# Editing a minibinder against a Brevibacterium cupin domain

A leucine sat in the middle of the site, a greasy side chain on a β-strand otherwise rich in threonine and glutamate. It belonged to the target, a cupin domain from Brevibacterium, and facing it was a 93-residue minibinder.

Target sequence: MSTESTGAETSRAVGGFGGAGSGAGDTGAGSGAGDTGATGEVQLDNGIFRVTRWTIEPGGVIPMHRHEHEYVVVPMVTDTMHVRNSDGTELTAELQAGVSYTRPAGSEHEASNPDGEDAVIFVEVERL

Starting binder: QSVSFRLTPEQMQLYFGLERIALRIERALEEGDEELAEEYLDLFLEAIRKAGDNREKGKLFAQVILKDAEERAEDPEIKEFYEAAKEAVEEVQ

All structures and outcomes here were computed, with each effect judged by comparing predicted interfaces rather than by experiment.

The binder's first strand paired with the target's Glu90, Thr92 and Glu94 through backbone hydrogen bonds, while Phe5, Leu7, Tyr15 and Phe16 gathered around that leucine, Leu91. Its first helix ran past the target's Tyr101, Arg103 and Pro104, and its third helix approached Asp87 and Thr89. At each step a script edited the baseline, the best design so far. Edited positions are always the binder's.

## Step 1: Phe5→Tyr/Thr8→Val

The way I see it, Phe5→Tyr/Thr8→Val was a large predicted loss for binding. Tyr5 kept the phenylalanine's contacts with the target's Thr89 and Leu91, along with the strand pairing, and position 8 still only grazed Glu94. The binder's Pro9 reached the target's Gln96 and Val99, while Met12 left Leu95. Burying a hydroxyl may have been costly, but these small shifts hardly explained the drop.

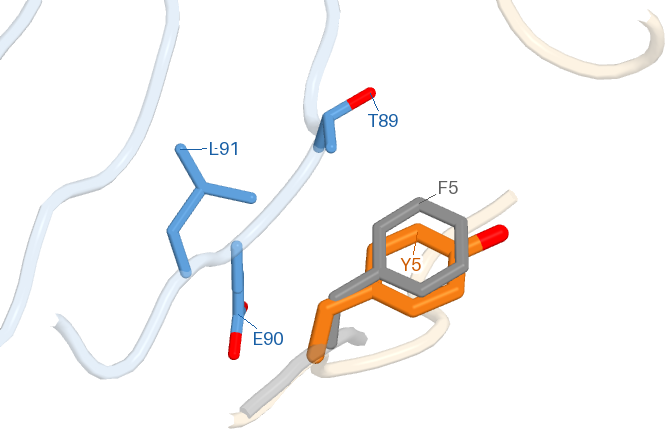
Phe5→Tyr beside the target's Thr89, Glu90 and Leu91, with the old side chain gray, the new one orange and target residues blue. Here and below, any dashes link polar atoms that lie close in one sampled model; the text goes by what most predictions agree on, which may be fewer bonds.

## Step 2: Leu23→Phe/Asp53→Glu/Glu70→Arg

Set against the baseline, Leu23→Phe/Asp53→Glu/Glu70→Arg roughly matched it in the prediction. On the first helix, Leu23 had touched only the target's Pro104, whereas the broader ring extended over Ala105, Gly106 and Ser107 too. Binder positions 53 and 70 made no stable contact. Meanwhile Tyr15 lost its hydrogen bond to the target's Asn85, which may have offset the added packing.

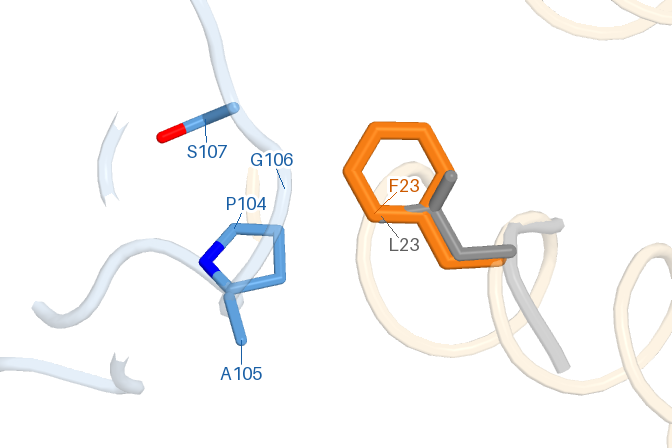
Leu23→Phe with the target's Pro104, Ala105, Gly106 and Ser107.

## Step 3: Thr8→Asn/Leu23→Phe/Glu87→Arg

For Thr8→Asn/Leu23→Phe/Glu87→Arg, the model expected binding to rise, and this became the baseline. Phe23 again covered the target from Pro104 to Ser107, this time with the Tyr15 hydrogen bond intact, and Pro9 settled against the target's Val99. Asn8 remained marginal, and Arg87, on the fourth helix, was off the interface. A flat ring suits a stretch of proline and small residues, though step 2 showed that it did not guarantee a gain.

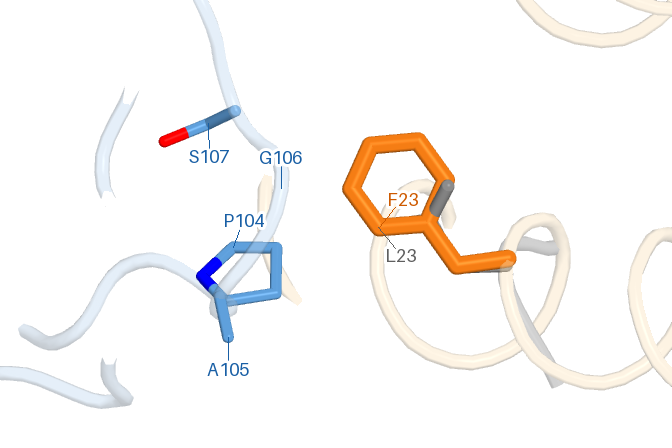
Leu23→Phe alongside the target's Pro104 through Ser107.

## Step 4: Tyr15→Pro/Glu19→Ile/Arg20→Phe

I read Tyr15→Pro/Glu19→Ile/Arg20→Phe as a severe loss for predicted binding. The model could no longer place the binder reliably. Tyr15 had contacted the target's Asn85 and Leu91, Glu19 had formed a salt bridge with Arg103, and Arg20 had bridged to the target's Glu70 and hydrogen-bonded to Thr102. Hydrophobic replacements cannot make those polar bonds, and proline probably disturbed the helix as well.

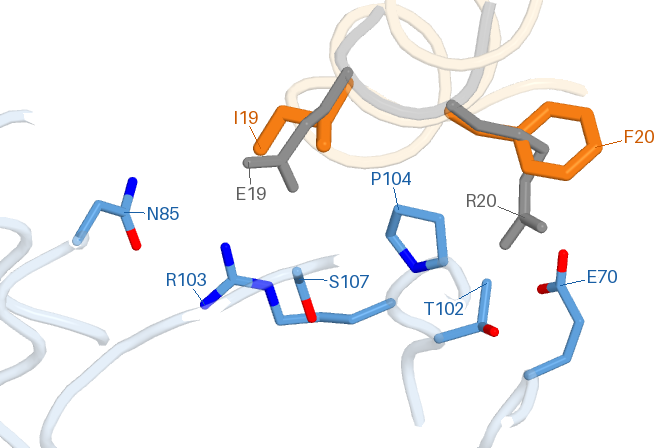
Arg20→Phe and Glu19→Ile laid onto the earlier pose, near the target's Glu70, Thr102, Arg103 and Pro104.

## Step 5: Arg6→Met/Leu7→Ile/Asn8→Gln

The set Arg6→Met/Leu7→Ile/Asn8→Gln fell far short of the baseline in the prediction. No dependable binding mode emerged. Arg6 had lain across the target's Thr92 and formed a salt bridge with Glu94, which methionine cannot do. Leu7 had rested on Leu91 while its backbone paired with the target strand, and isoleucine's earlier branch may have fitted poorly there.

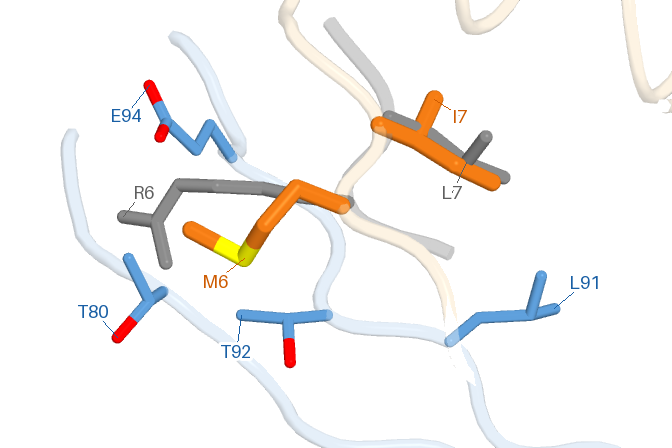
Leu7→Ile and Arg6→Met with the target's Thr80, Leu91, Thr92 and Glu94.

## Step 6: Phe5→Tyr/Arg6→Tyr

With Phe5→Tyr/Arg6→Tyr, the model expected binding to fall steeply. The binder's position was again uncertain. Tyr6 removed the positive charge facing the target's Glu94, and Tyr5 put a hydroxyl on the ring that had covered Thr89 and Leu91. Tyr5 had now appeared in two large losses, though never alone.

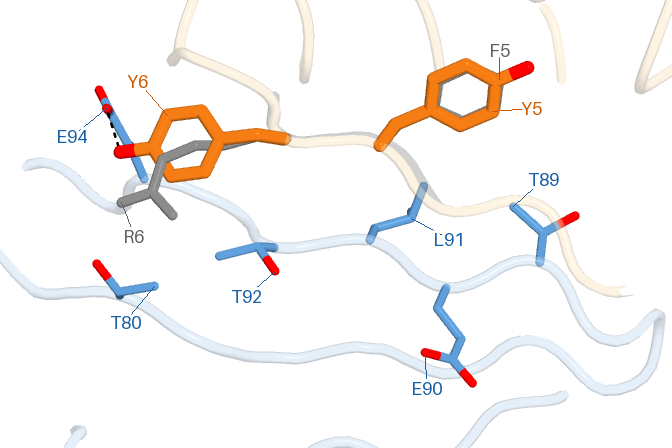
Phe5→Tyr and Arg6→Tyr along the target's Thr89 to Glu94.

## Step 7: Ile48→Ala/Asp68→Ile

To my eye, Ile48→Ala/Asp68→Ile was a heavy predicted loss for binding. Asp68 had touched the target's Asp87, an apparently awkward meeting of like charges, yet Ile68 found no lasting contact. The binder shifted, with Phe5 leaving the target's Thr89 and Phe23 leaving Ala105 and Gly106. Position 48 was off the interface, but trimming it could have loosened the binder's own fold.

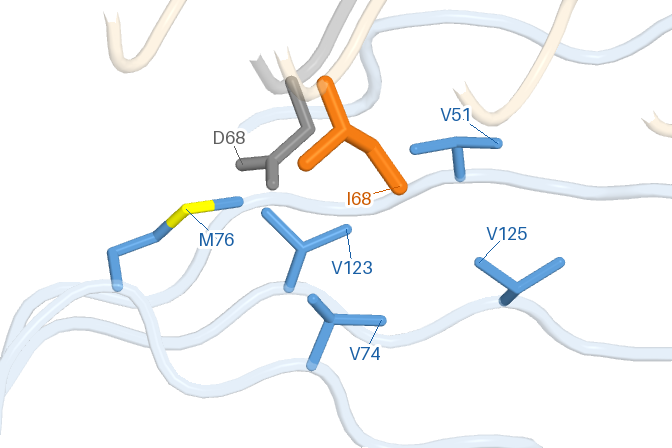
Asp68→Ile, with the old binder laid onto the new pose and the target's Val51, Val74, Met76, Val123 and Val125 drawn.

## Step 8: Glu70→Arg/Glu71→Asp

Compared with the baseline, Glu70→Arg/Glu71→Asp came out about level in the prediction. Neither of these third-helix positions engaged the target before or after, which probably explained why even a charge reversal passed unnoticed. Phe23 slipped off the target's Ala105 at no evident cost, and the baseline stayed.

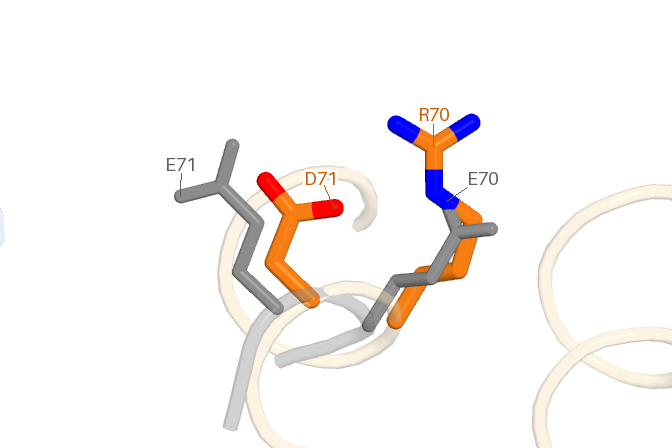
Glu70→Arg and Glu71→Asp on the binder, with no target residue close enough to draw.

## Step 9: Arg6→Gln/Asn8→Asp/Arg24→Lys

For Arg6→Gln/Asn8→Asp/Arg24→Lys, the model expected binding to fall. Gln6 still touched the target's Thr92 but lost the packing and salt bridge with Glu94, and Asp8 put a negative charge near that same glutamate. Lys24 gave up a faint contact with the target's Glu70, against which Arg20 now leaned. I suspected the poorer charge match around Glu94.

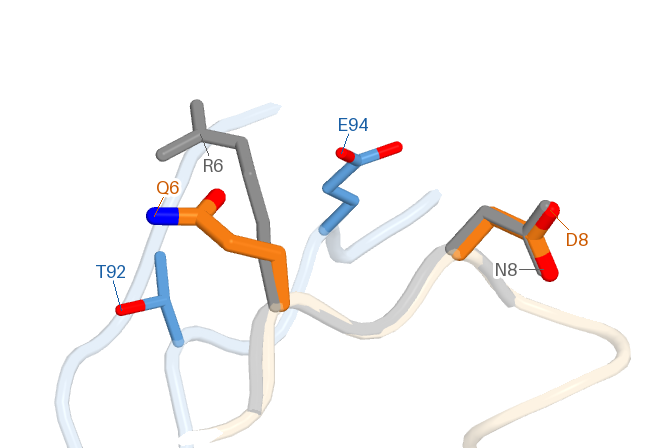
Arg6→Gln and Asn8→Asp by the target's Thr92 and Glu94, with the old binder laid onto the new pose.

## Step 10: Leu7→Ser/Glu19→Ala/Arg24→Gln

As I see it, Leu7→Ser/Glu19→Ala/Arg24→Gln was a major predicted loss for binding. The model settled on no convincing arrangement. Serine was presumably too small and polar to replace Leu7 against the target's Leu91, and alanine could not keep the salt bridge to Arg103. Arg24 had been peripheral, making its edit the least likely cause.

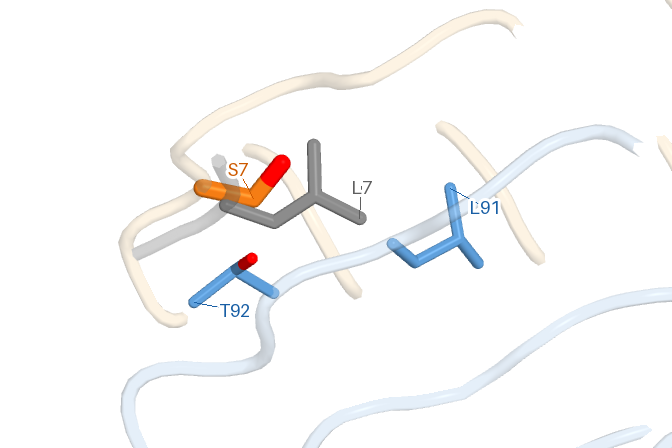
Leu7→Ser laid onto the earlier pose, beside the target's Leu91 and Thr92.

## Step 11: Asp53→Glu/Val64→Asn

The pair Asp53→Glu/Val64→Asn outperformed the baseline in the prediction and replaced it. Val64, on the third helix, had simply rested against the target's Thr89. Asn64 hydrogen-bonded to it, and Asp68 gained a hydrogen bond to the same threonine, while Phe23 let go of Ser107. Since Glu53 lay in a loop off the interface, I inferred that giving Thr89 polar partners was the likelier benefit.

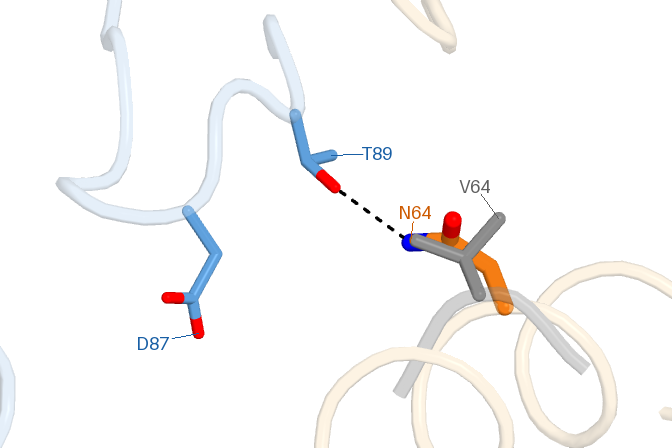
Val64→Asn with the target's Asp87 and Thr89.

## Step 12: Ser4→Ala/Phe5→Trp/Arg20→Met

Given Ser4→Ala/Phe5→Trp/Arg20→Met, the model expected binding to drop sharply. Trp5 kept its backbone pairing but lost contact with the target's Thr89 and Leu91, suggesting the bulkier ring did not fit. Met20 stayed near the target's Glu70 and Thr102 without arginine's polar bonds.

The binder moved, pulling Tyr15 off Leu91 and Phe23 off Pro104 and breaking the Asn64 hydrogen bond. Ala4 now met the target's Glu90, and Arg24 bridged to its Glu70, though uncomfortably near its Arg127.

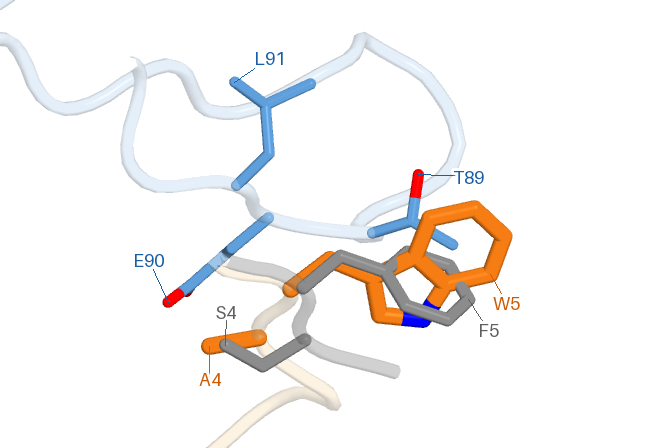
Phe5→Trp and Ser4→Ala beside the target's Thr89, Glu90 and Leu91.

## Step 13: Leu43→Glu/Asp68→Ile

I took Leu43→Glu/Asp68→Ile as a predicted loss for binding. Ile68 forfeited the contact with the target's Asp87 and the hydrogen bond to Thr89, and Phe23 regaining Ser107 did not compensate. Position 43 made no stable target contact, though a charge replacing leucine might have unsettled the binder's second helix.

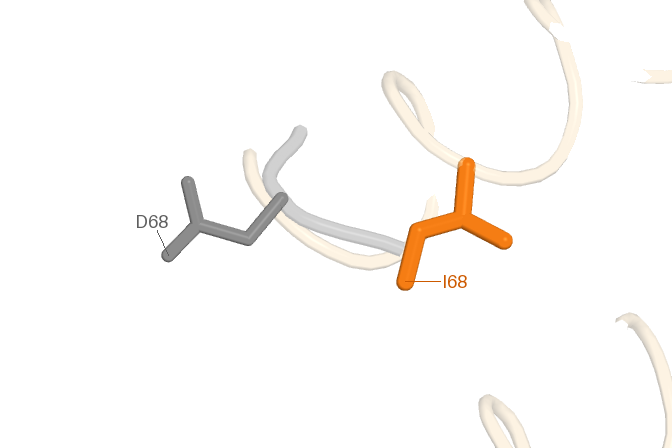
Asp68→Ile, with the old binder laid onto the new pose and no target residue near enough to draw.

## Step 14: Met12→Leu/Glu34→Phe/Asp68→Ile

Against the baseline, Met12→Leu/Glu34→Phe/Asp68→Ile did much worse in the prediction. Met12 had stretched across the target's Ala93, Leu95 and Tyr101, and the shorter, branched leucine no longer reached Leu95. Ile68 again lost the aspartate's contacts, while Phe34 stayed clear of the target. Weakening two separate patches could account for the size of the fall.

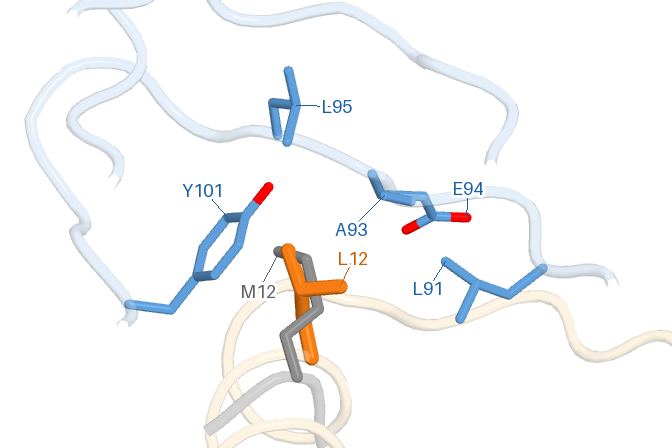
Met12→Leu among the target's Leu91, Ala93, Glu94, Leu95 and Tyr101.

## Step 15: Arg24→Asp/Glu71→Gln/Arg87→Glu

For Arg24→Asp/Glu71→Gln/Arg87→Glu, the model expected binding to hold, and the baseline was kept. None of these positions had a persistent target contact before or after. Reverting binder position 87 to glutamate without apparent cost suggested that its arginine had contributed little in step 3.

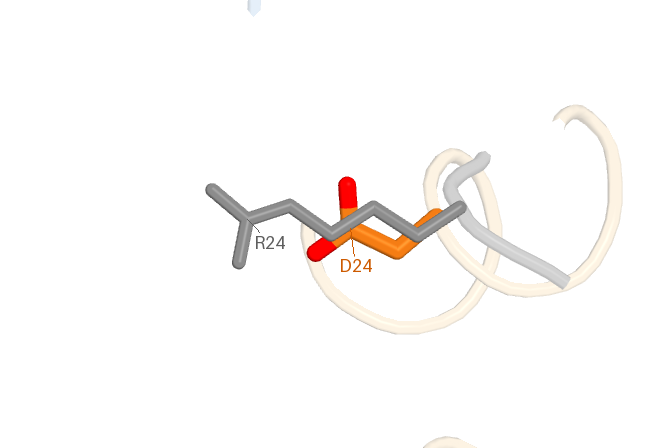
Arg24→Asp, with no target residue within drawing range.

## Step 16: Ser2→Gln/Phe5→His

In my reading, Ser2→Gln/Phe5→His was a large predicted loss for binding. The binder had no well-defined placement. Ser2 had only brushed the target's Gly88 and Glu90, so suspicion fell on His5, a smaller and more polar ring, plausibly ill-suited to covering Thr89 and Leu91.

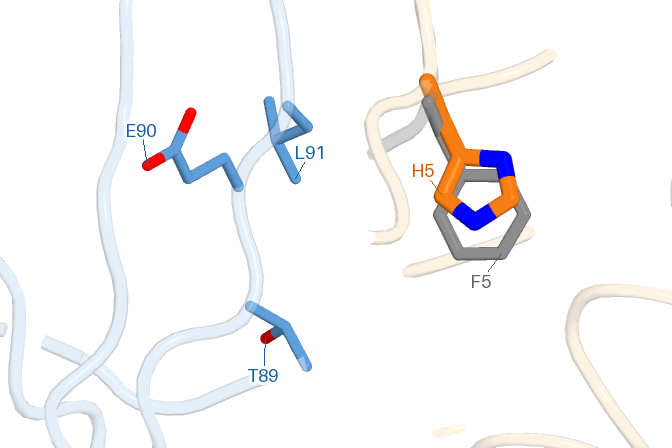
Phe5→His with the target's Thr89, Glu90 and Leu91.

## Step 17: Arg6→Lys/Phe23→Ile

The set Arg6→Lys/Phe23→Ile underperformed the baseline in the prediction. Lys6 preserved arginine's contacts with the target's Thr92 and Glu94, salt bridge included. Ile23 kept Pro104 but lost Gly106. That pointed toward the missing ring, although lysine may also have been an imperfect stand-in.

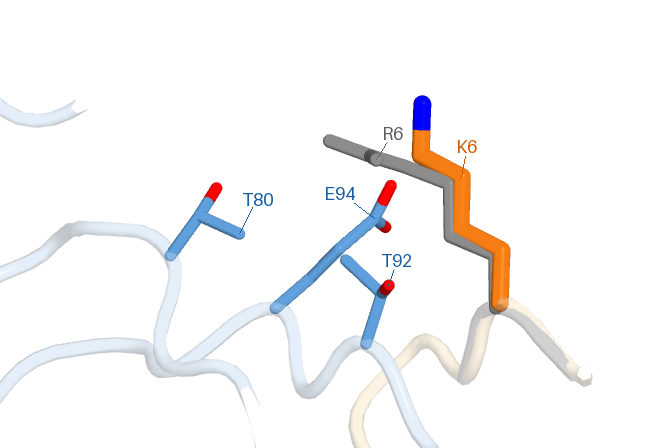
Arg6→Lys beside the target's Thr80, Thr92 and Glu94.

## Step 18: Glu38→Ala/Glu53→Asp/Asp68→Ile

With Glu38→Ala/Glu53→Asp/Asp68→Ile, the model expected binding to decline steeply. Positions 38 and 53 were off the interface. Ile68 disengaged from the target's Asp87 and Thr89, and Asn64 also lost its bond to Thr89, while Phe23 recovered Ser107. Every design carrying Ile68 had fared worse, suggesting that the aspartate was useful despite its acidic neighbor.

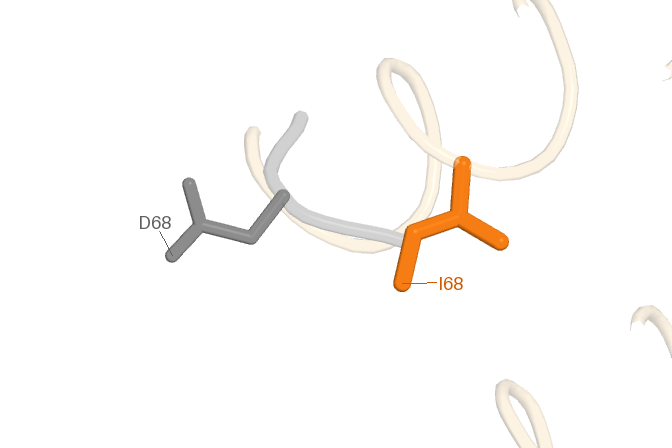
Asp68→Ile, with the old binder laid onto the new pose and no target residue close enough to show.

## Step 19: Asn8→His/Met12→Ile/Tyr15→Gln

The way I see it, Asn8→His/Met12→Ile/Tyr15→Gln was a deep predicted loss for binding. The model could not dock the binder with any assurance. Isoleucine lacks the reach with which Met12 had spanned the target's Ala93, Leu95 and Tyr101, and glutamine removed an aromatic ring from Leu91. Position 8 had been marginal, so thinner hydrophobic packing seemed the likelier cause.

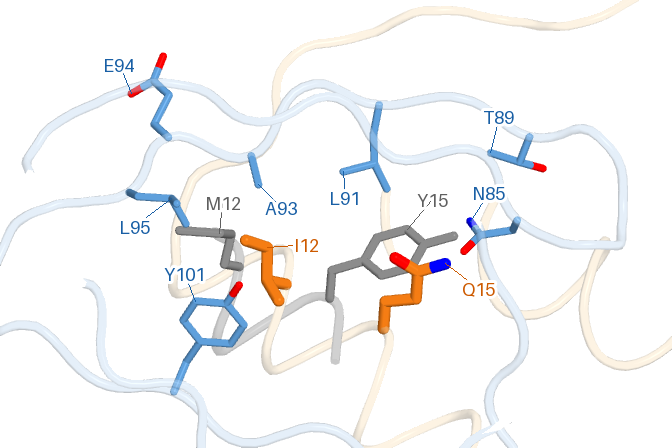
Met12→Ile and Tyr15→Gln near the target's Leu91, Ala93, Leu95 and Tyr101.

## The resulting design

The best design came from step 11 and carried Thr8→Asn/Leu23→Phe/Asp53→Glu/Val64→Asn/Glu87→Arg. It was predicted to bind better than the start, with a confidently modelled interface.

Final binder: QSVSFRLNPEQMQLYFGLERIAFRIERALEEGDEELAEEYLDLFLEAIRKAGENREKGKLFAQNILKDAEERAEDPEIKEFYEAAKRAVEEVQ

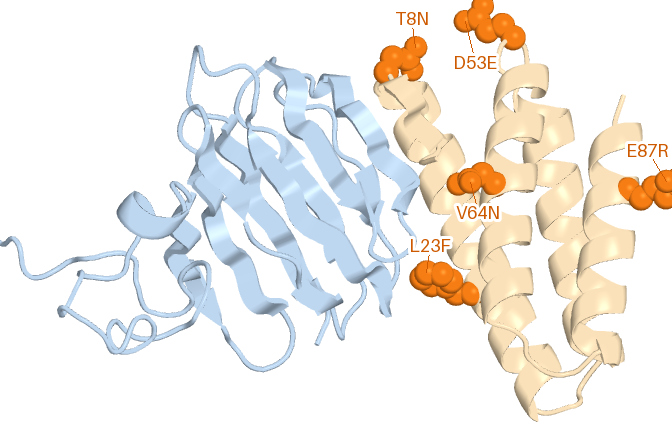
The final complex, with the target pale blue, the binder pale orange and side chains that differ from the start as orange spheres.

## What this target wants from a binder

No edit was tested alone, so these preferences are inferences. The predictions favored a binder strand, residues 3 to 7, paired with the target's Glu90 to Glu94, and a hydrophobic cluster of Phe5, Leu7, Tyr15 and Phe16 around Leu91. Long, flexible Met12 suited the target's Ala93, Leu95 and Tyr101, and the flat ring of Phe23 suited Pro104 and Gly106.

Around that core they favored complementary charges: Arg6 for the target's Glu94, Glu19 for its Arg103 and Arg20 for its Glu70. Asn64 and Asp68 supplied hydrogen bonds to its Thr89.

They disfavored larger or more polar rings at binder position 5, isoleucine or serine at 7, branched side chains at 12, loss of the ring at 15 or 23, neutral residues at 6, 19 and 20, and isoleucine at 68. Binder positions 24, 70, 71 and 87 appeared to tolerate changes of charge.